# Fitting a helical minibinder to Csm2

The site on Csm2, a CRISPR system Cms protein from Holdemanella, poses a problem of mixed chemistry. Leucine, methionine and tyrosine share its surface with acids, bases and amides. A binder has to cover the greasy parts while giving polar groups either a partner or access to water.

The target sequence is: MEQRKNYTGHGHRTNNHSSQNIEQEIHKIEKPLHIYYADKSKLFLPDGEAYKIAVSFKGITTHQLRKILNQVKLCRQELGNKDANFDDVRNRLFMLLPLSAYNGGREPKLKKIYRFLVEHLNENSITCAKDIEVFDELFTSIVAYHKC

The starting binder, 75 residues long, meets it with two helices: NDDEPVSDESYELSVKLSRAYMEFLSDLAEQARRDLAAAGGDSEEAAAARKLLRQIAGLMRYVERRAERYRRRHQ

Predicted starting complex, target first:
């Protein structure tokens, strides 16, 4: 599965080329999001991480981003149910990956969303309800900064 | 908490959330079916649409099974 010592990304560019699919390796966050984004000021302030991600989504409509945010909000609402099963909610959140991959195939600009989701939504980054809460806060902020 | 009964409030919330999720999946499936009909039978677009439809069907079954677990626990 990815590289453990894995910041060895300097040589892993897809240099040996496939002319059909020139893909960049997608970085995956390998620790729980509530730890990775523990410093909320770096995450949410202007020129922070949420703002930088919103800028990278230039060309994508806010409406397209809101469709994803709505599903994240449903996941967070379900976690507020004391009878909710975390694994069920996490699986629902992970279904955004195949859906975003499909949308990126239809509309190449949307591959930016797919890459972002692959980076943030995996078994190492989403390990408890706090991680889903952080993801919701992050994506909400991205949408807020993007609507300009 | 599999052994504890689900309250009326928790059950009503689970029904509403499951319905919203099923509506979302249904809308995506409808779009994928339209894409499939437009794409021609052996295109990459058709193959992608068929793959998404299979994934959505599995997700819908999962949502239905989860809704059934809530109903069994609801008194």
């Amino acid at each position: 599965m990815e590289q453990r010592k894995n910041y060895t990304g300097h040589g892993h560019r897809t240099n040996n080329h496939s002319s059909q699919n020139i893909e960049q390796e997608i970085h995956k966050i390998e620790k729980p999001l509530h730890i990775y984004y523990a410093d909320k000021s770096k995450l949410f302030l202007p020129d922070g991480e949420a703002y930088k991600i919103a800028v990278s989504f230039k060309g994508i409509t806010t409406h397209q981003l809101r469709k994803i945010l709505n599903q994240v909000k449903l996941c967070r609402q379900e976690l507020g149910n004391k009878d909710a099963n975390f694994d069920d909610v996490r699986n629902r959140l992970f279904m955004l990956l195949p859906l975003s991959a499909y949308n990126g195939g239809r509309e190449p600009k949307l591959k930016k969303i797919y890459r972002f989701l692959v980076e943030h939504l995996n078994e190492n980054s989403i390990t408890c309800a706090k991680d889903i809460e952080v993801f919701d806060e992050l994506f909400t902020s991205i949408v807020a900064y993007h609507k300009c | 908490n599999d052994d504890e009964p689900v309250s009326d409030e928790s059950y009503e919330l689970s029904v509403k959330l499951s319905r919203a999720y099923m509506e979302f999946l249904s809308d995506l499936a409808e779009q994928a079916r339209r894409d499939l009909a437009a794409a021609g039978g052996d295109s990459e677009e058709a193959a992608a649409a068929r793959k998404l439809l299979r994934q959505i069907a599995g997700l819908m079954r999962y949502v239905e099974r989860r809704a059934e677990r809530y109903r069994r626990r609801h008194q």

All structures and binding effects here are predicted by a model, and none is an experimental finding. Each variant changes one binder residue and is compared with the baseline, the best design so far.

## Ala49 to Met

Ala49, in helix 2, rests against target Tyr102. What does a longer hydrophobic side chain do here?

Result: The variant ranks far lower, and the model cannot place the binder reliably. Methionine probably needs more room than the tyrosine leaves.

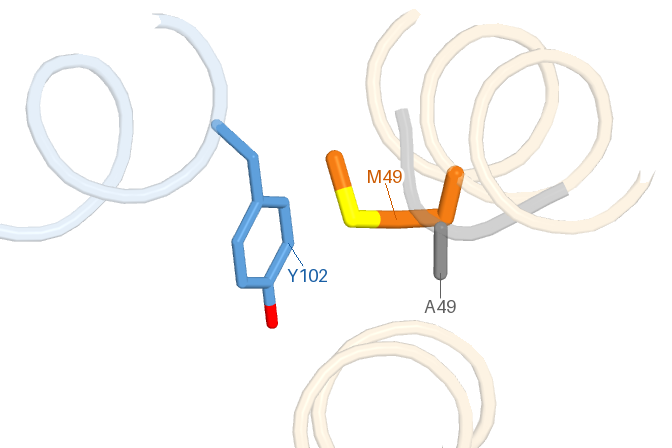
Ala49 to Met beside target Tyr102, with the old side chain gray, the new one orange and the target blue. The close-ups each come from a single predicted structure, whose polar contacts are dashed; the text counts only contacts that most of the models share.

## Leu28 to Asn

Leu28, in helix 1, touches target Leu99. How does a small amide compare?

Result: It outperforms leucine in silico by a wide margin and joins the baseline. Asn28 still meets Leu99, while binder Tyr21 gains contact with target Leu74 and a hydrogen bond to target Glu78. The smaller residue may let the helix settle better.

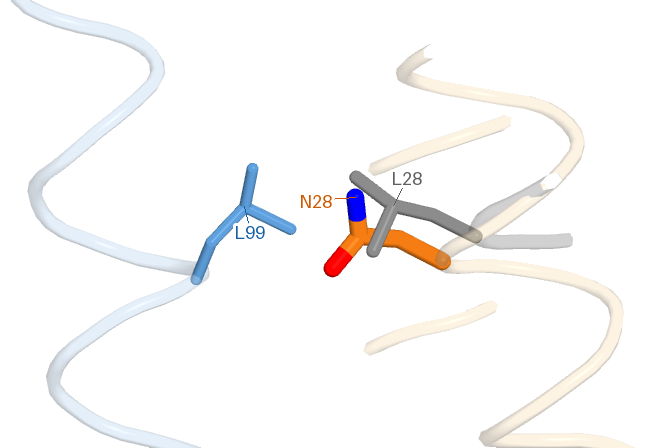
Leu28 to Asn beside target Leu99.

## Leu52 to Arg

Leu52, in helix 2, lies against target Leu99 and Tyr102. What happens with a charge here?

Result: Arginine ranks far lower, with no dependable binding arrangement predicted. Burying a charge against these hydrophobic side chains is the likely cost.

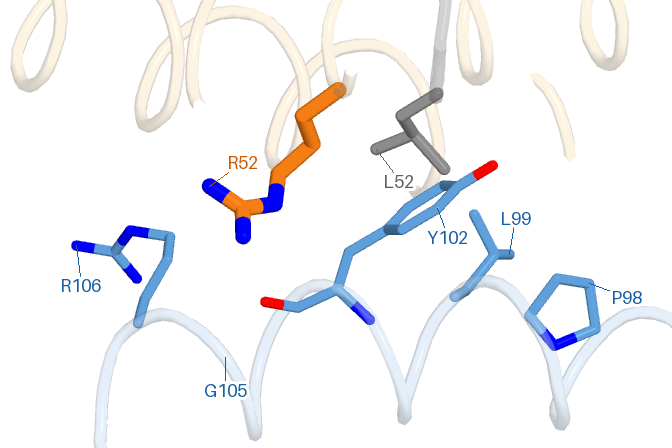
Leu52 to Arg near target Pro98, Leu99 and Tyr102.

## Arg66 to Gln

Arg66, in helix 2, forms a salt bridge with target Asp88. How does a neutral residue fare?

Result: The variant ranks higher and becomes the baseline. Gln66 touches both Asp88 and target Arg92. Removing a positive charge near Arg92 may outweigh losing the bridge.

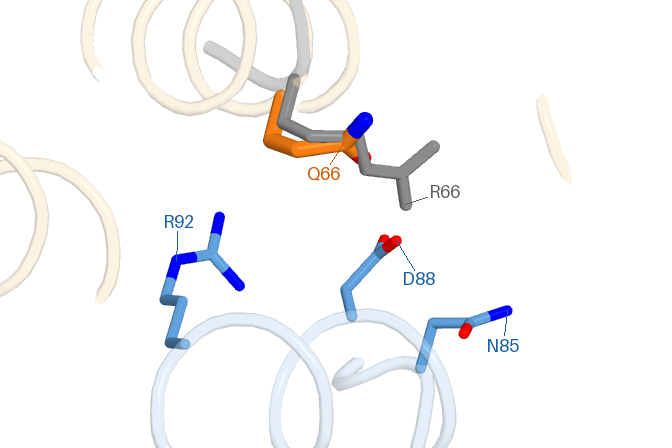
Arg66 to Gln near target Asp88 and Arg92.

## Leu25 to Lys

Leu25, in helix 1, contacts target Met95. Can lysine do the same job?

Result: Lysine underperforms heavily in silico. It only grazes Met95, suggesting that a flexible, charged chain covers methionine less well than leucine does.

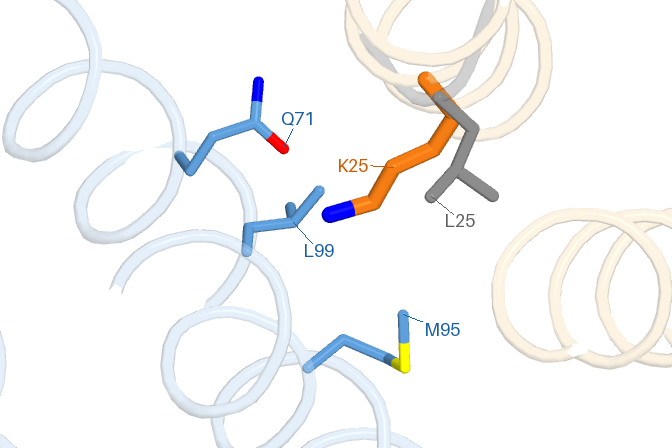
Leu25 to Lys near target Gln71, Met95 and Leu99.

## Leu13 to Val

Leu13, in helix 1, leans on Asn81 in a target loop. What does shortening it do?

Result: The variant ranks lower. Val13 hardly reaches Asn81, and valine's weaker preference for helices may add to the cost.

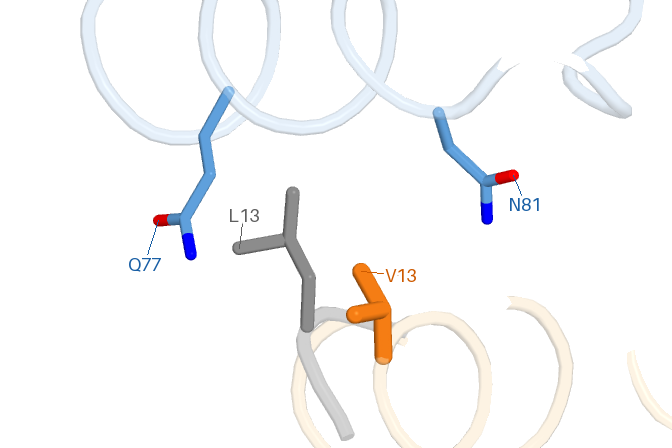
Leu13 to Val near target Gln77 and Asn81.

## Leu17 to Lys

Leu17, in helix 1, sits against target Gln77 and Glu78. Does a positive charge suit this spot?

Result: It ranks far below the baseline. Lys17 makes a salt bridge with Glu78 and a hydrogen bond to the Gln77 backbone, but the binder shifts, and its Val6 and Ser10 lose contacts with the target loop. The new pairing apparently comes at the expense of the wider fit.

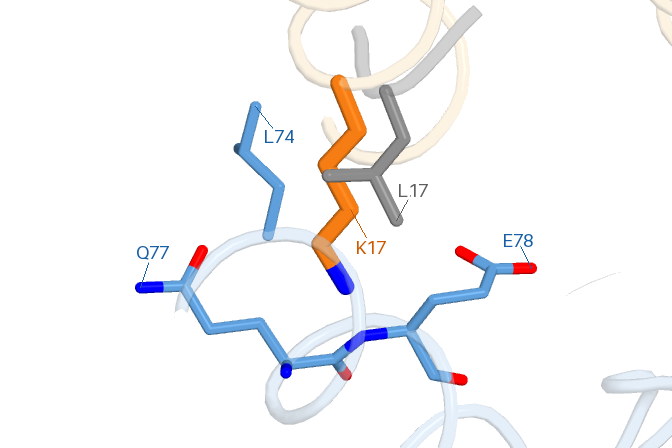
Leu17 to Lys near target Leu74, Gln77 and Glu78.

## Tyr21 to Glu

Tyr21, in helix 1, touches target Gln71, Leu74 and Arg92, and hydrogen-bonds to target Glu78 and the Leu74 backbone. How does an acid compare?

Result: Glutamate ranks far lower. It forms a salt bridge with Arg92 and still touches Leu74, but the tyrosine's hydrogen bonds disappear and the binder moves, losing loop contacts. A charge pair seems a poor substitute for the ring and its hydroxyl.

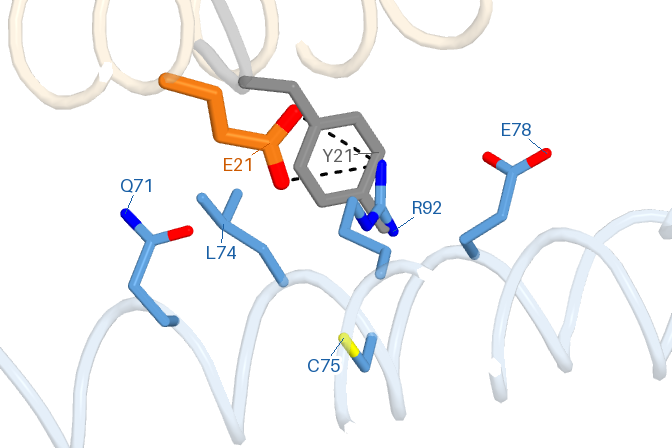
Tyr21 to Glu near target Leu74, Glu78 and Arg92.

## Tyr62 to Arg

Tyr62, in helix 2, hydrogen-bonds to target Asp88 and Asn91. What does arginine make of these neighbors?

Result: The ranking is about level, and tyrosine stays. Arg62 finds no lasting partner, but binder Gln66 gains hydrogen bonds to target Glu78 and Arg92, which may compensate.

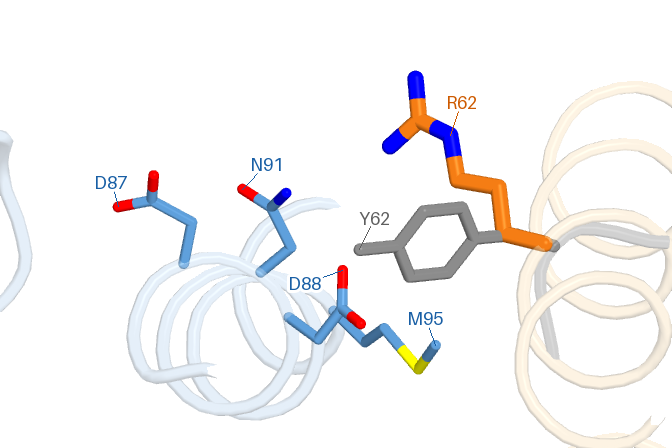
Tyr62 to Arg near target Asp87, Asp88 and Asn91.

## Ser10 to Arg

Ser10, in helix 1, hydrogen-bonds to target Asn81 and Asp83. How does a long, basic side chain fare beside this loop?

Result: In silico, it underperforms by a large margin. The hydrogen bonds vanish and Arg10 lies near target Lys82, so both bulk and repulsion probably contribute.

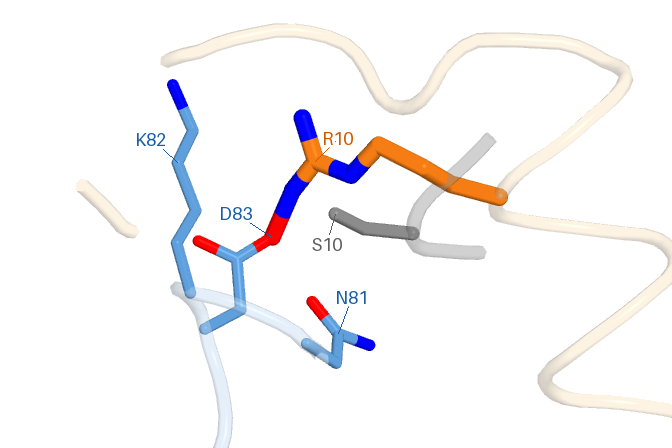
Ser10 to Arg near target Asn81, Lys82 and Asp83.

## Leu13 to Arg

Leu13 still contacts target Asn81. What if this position becomes longer and charged?

Result: The variant ranks far lower. Like valine, arginine scarcely meets Asn81, which suggests that leucine's shape matters more than reach alone.

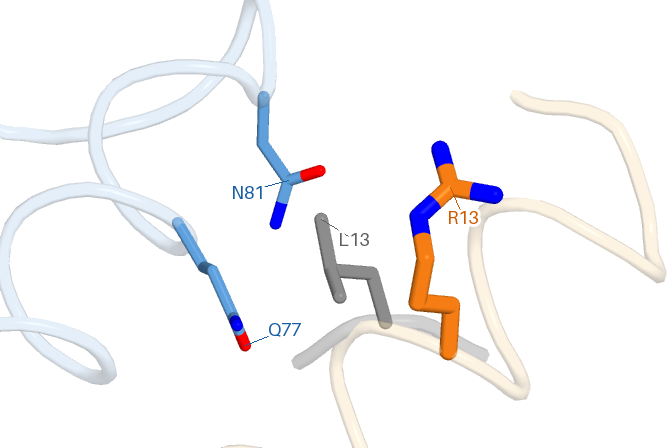
Leu13 to Arg near target Gln77 and Asn81.

## Leu59 to Gln

Leu59, in helix 2, rests on target Met95. Does an amide suit that position?

Result: Glutamine outperforms leucine in silico and is carried forward. It keeps the Met95 contact, while binder Ser18 and Gln66 gain hydrogen bonds to target Arg92. A slim, polar side chain may help that network form.

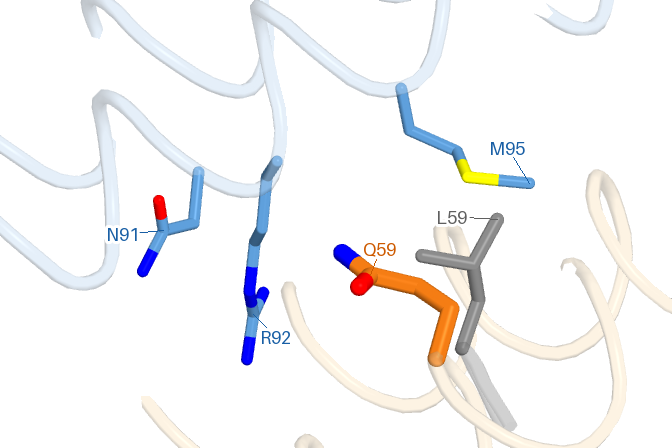
Leu59 to Gln near target Asn91, Arg92 and Met95.

## Gln59 to Tyr

Gln59 now covers target Met95. How does an aromatic ring compare?

Result: Tyrosine ranks lower. It reaches target Pro98 as well as Met95, but binder Ser18 loses its bond to target Arg92. The extra bulk may disturb the polar network.

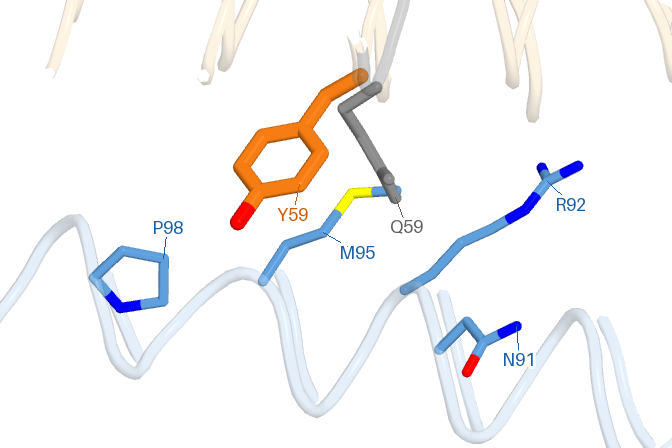
Gln59 to Tyr near target Arg92, Met95 and Pro98.

## Ala48 to Met

Ala48, in helix 2, touches target Tyr102. What does enlarging it do?

Result: The two rank about the same, so alanine remains. Met48 contacts Tyr102 and target Gly105. There seems to be room here, but little to gain by filling it.

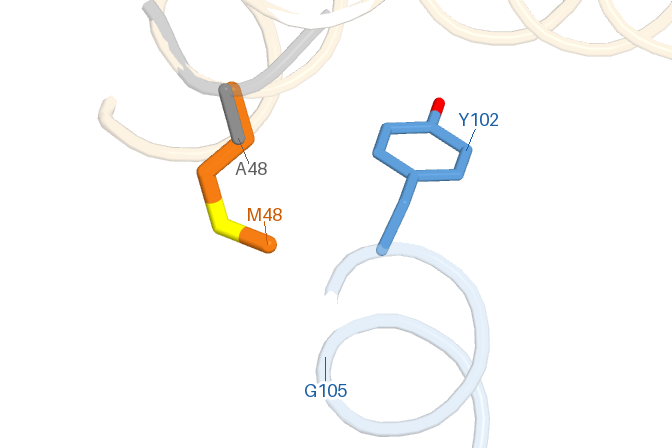
Ala48 to Met near target Tyr102 and Gly105.

## Val6 to Ser

Val6, in the binder's opening loop, contacts target Asp83. Does a small polar residue change things?

Result: The ranking hardly moves, and valine stays. Ser6 makes no persistent target contact. Binder Ser10 loses its hydrogen bond to Asp83 while binder Tyr70 gains one, possibly an even trade.

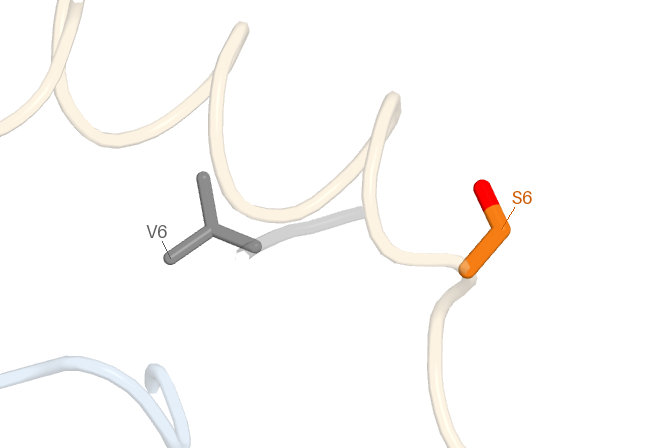
Val6 to Ser, with the old binder overlaid on the new pose.

## Ala32 to Trp

Ala32, in helix 1, just brushes target Tyr102. What happens with a large ring here?

Result: Tryptophan ranks far lower. It presses on target Leu99 and Tyr102, but binder Leu52 loses contact with Leu99. The ring probably crowds the existing packing.

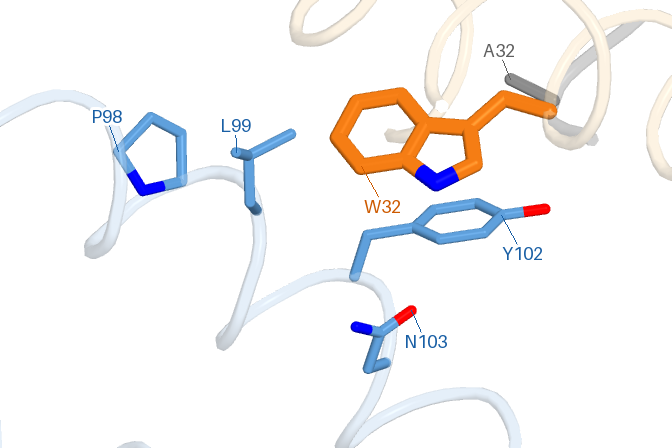
Ala32 to Trp near target Leu99, Tyr102 and Asn103.

## Tyr21 to Leu

In the current baseline, Tyr21 lies against target Arg92. Can leucine take its place?

Result: Leucine greatly underperforms in silico. It touches Arg92, but binder Ser18 and Gln66 lose their hydrogen bonds to that residue. As with glutamate, removing tyrosine appears to unsettle contacts beyond its own.

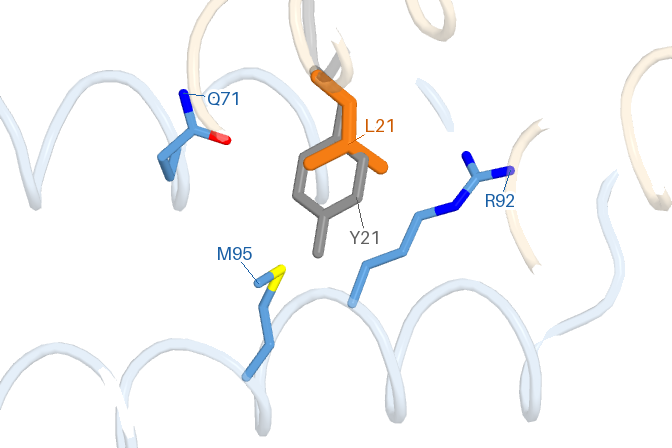
Tyr21 to Leu near target Gln71, Arg92 and Met95.

## Ala32 to Gln

Ala32 remains in light contact with target Tyr102. How does a flexible amide fare?

Result: This variant ranks far below the baseline. Gln32 has no stable target partner, and the binder shifts. Together with tryptophan, this suggests the position needs a small residue.

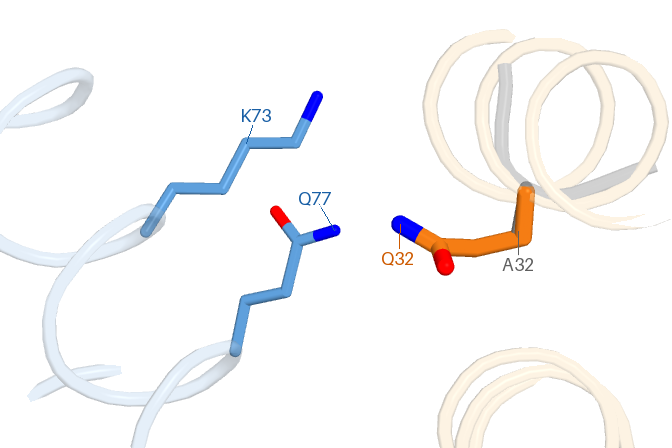
Ala32 to Gln near target Lys73 and Gln77, with the old binder overlaid on the new pose.

## What Csm2 wants from a binder

The best design combines Leu28 to Asn, Arg66 to Gln and Leu59 to Gln. It ranks far higher than the start, and its interface is predicted with confidence.

Its sequence is: NDDEPVSDESYELSVKLSRAYMEFLSDNAEQARRDLAAAGGDSEEAAAARKLLRQIAGQMRYVERQAERYRRRHQ

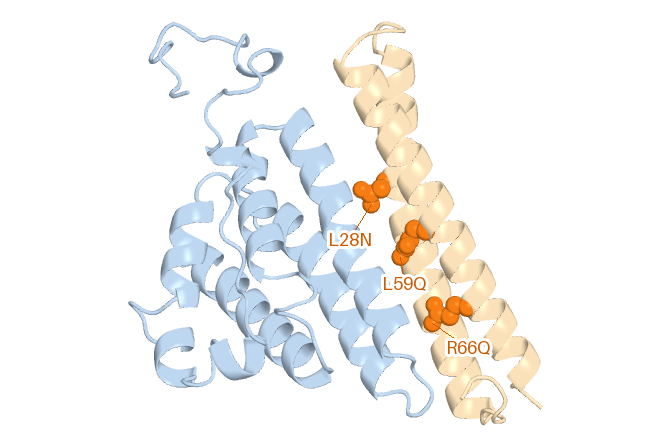
The final complex, with the target pale blue, the binder pale orange and the changed side chains as orange spheres.

The predictions favor an interface carried by binder Tyr21 and by leucines at positions 13, 17, 25 and 52, with Ser10 hydrogen-bonding to the target loop. Near target Tyr102, they favor alanine at binder positions 32 and 49. Binder positions 6, 48 and 62 each tolerate the one replacement tried.

They also favor neutral amides at particular binder positions: Asn28 against target Leu99, Gln59 against target Met95, and Gln66 linking target Glu78 and Arg92. Binder Phe24, Asp35, Arg69 and Arg73 add packing or salt bridges, though no variant tests them.

The changes to avoid, by these predictions, are charges in place of the interface leucines, bulk at binder positions 10, 32, 49 and 59, and the loss of Tyr21. Even a new salt bridge is disfavored when it comes with a poorer fit across the rest of the site.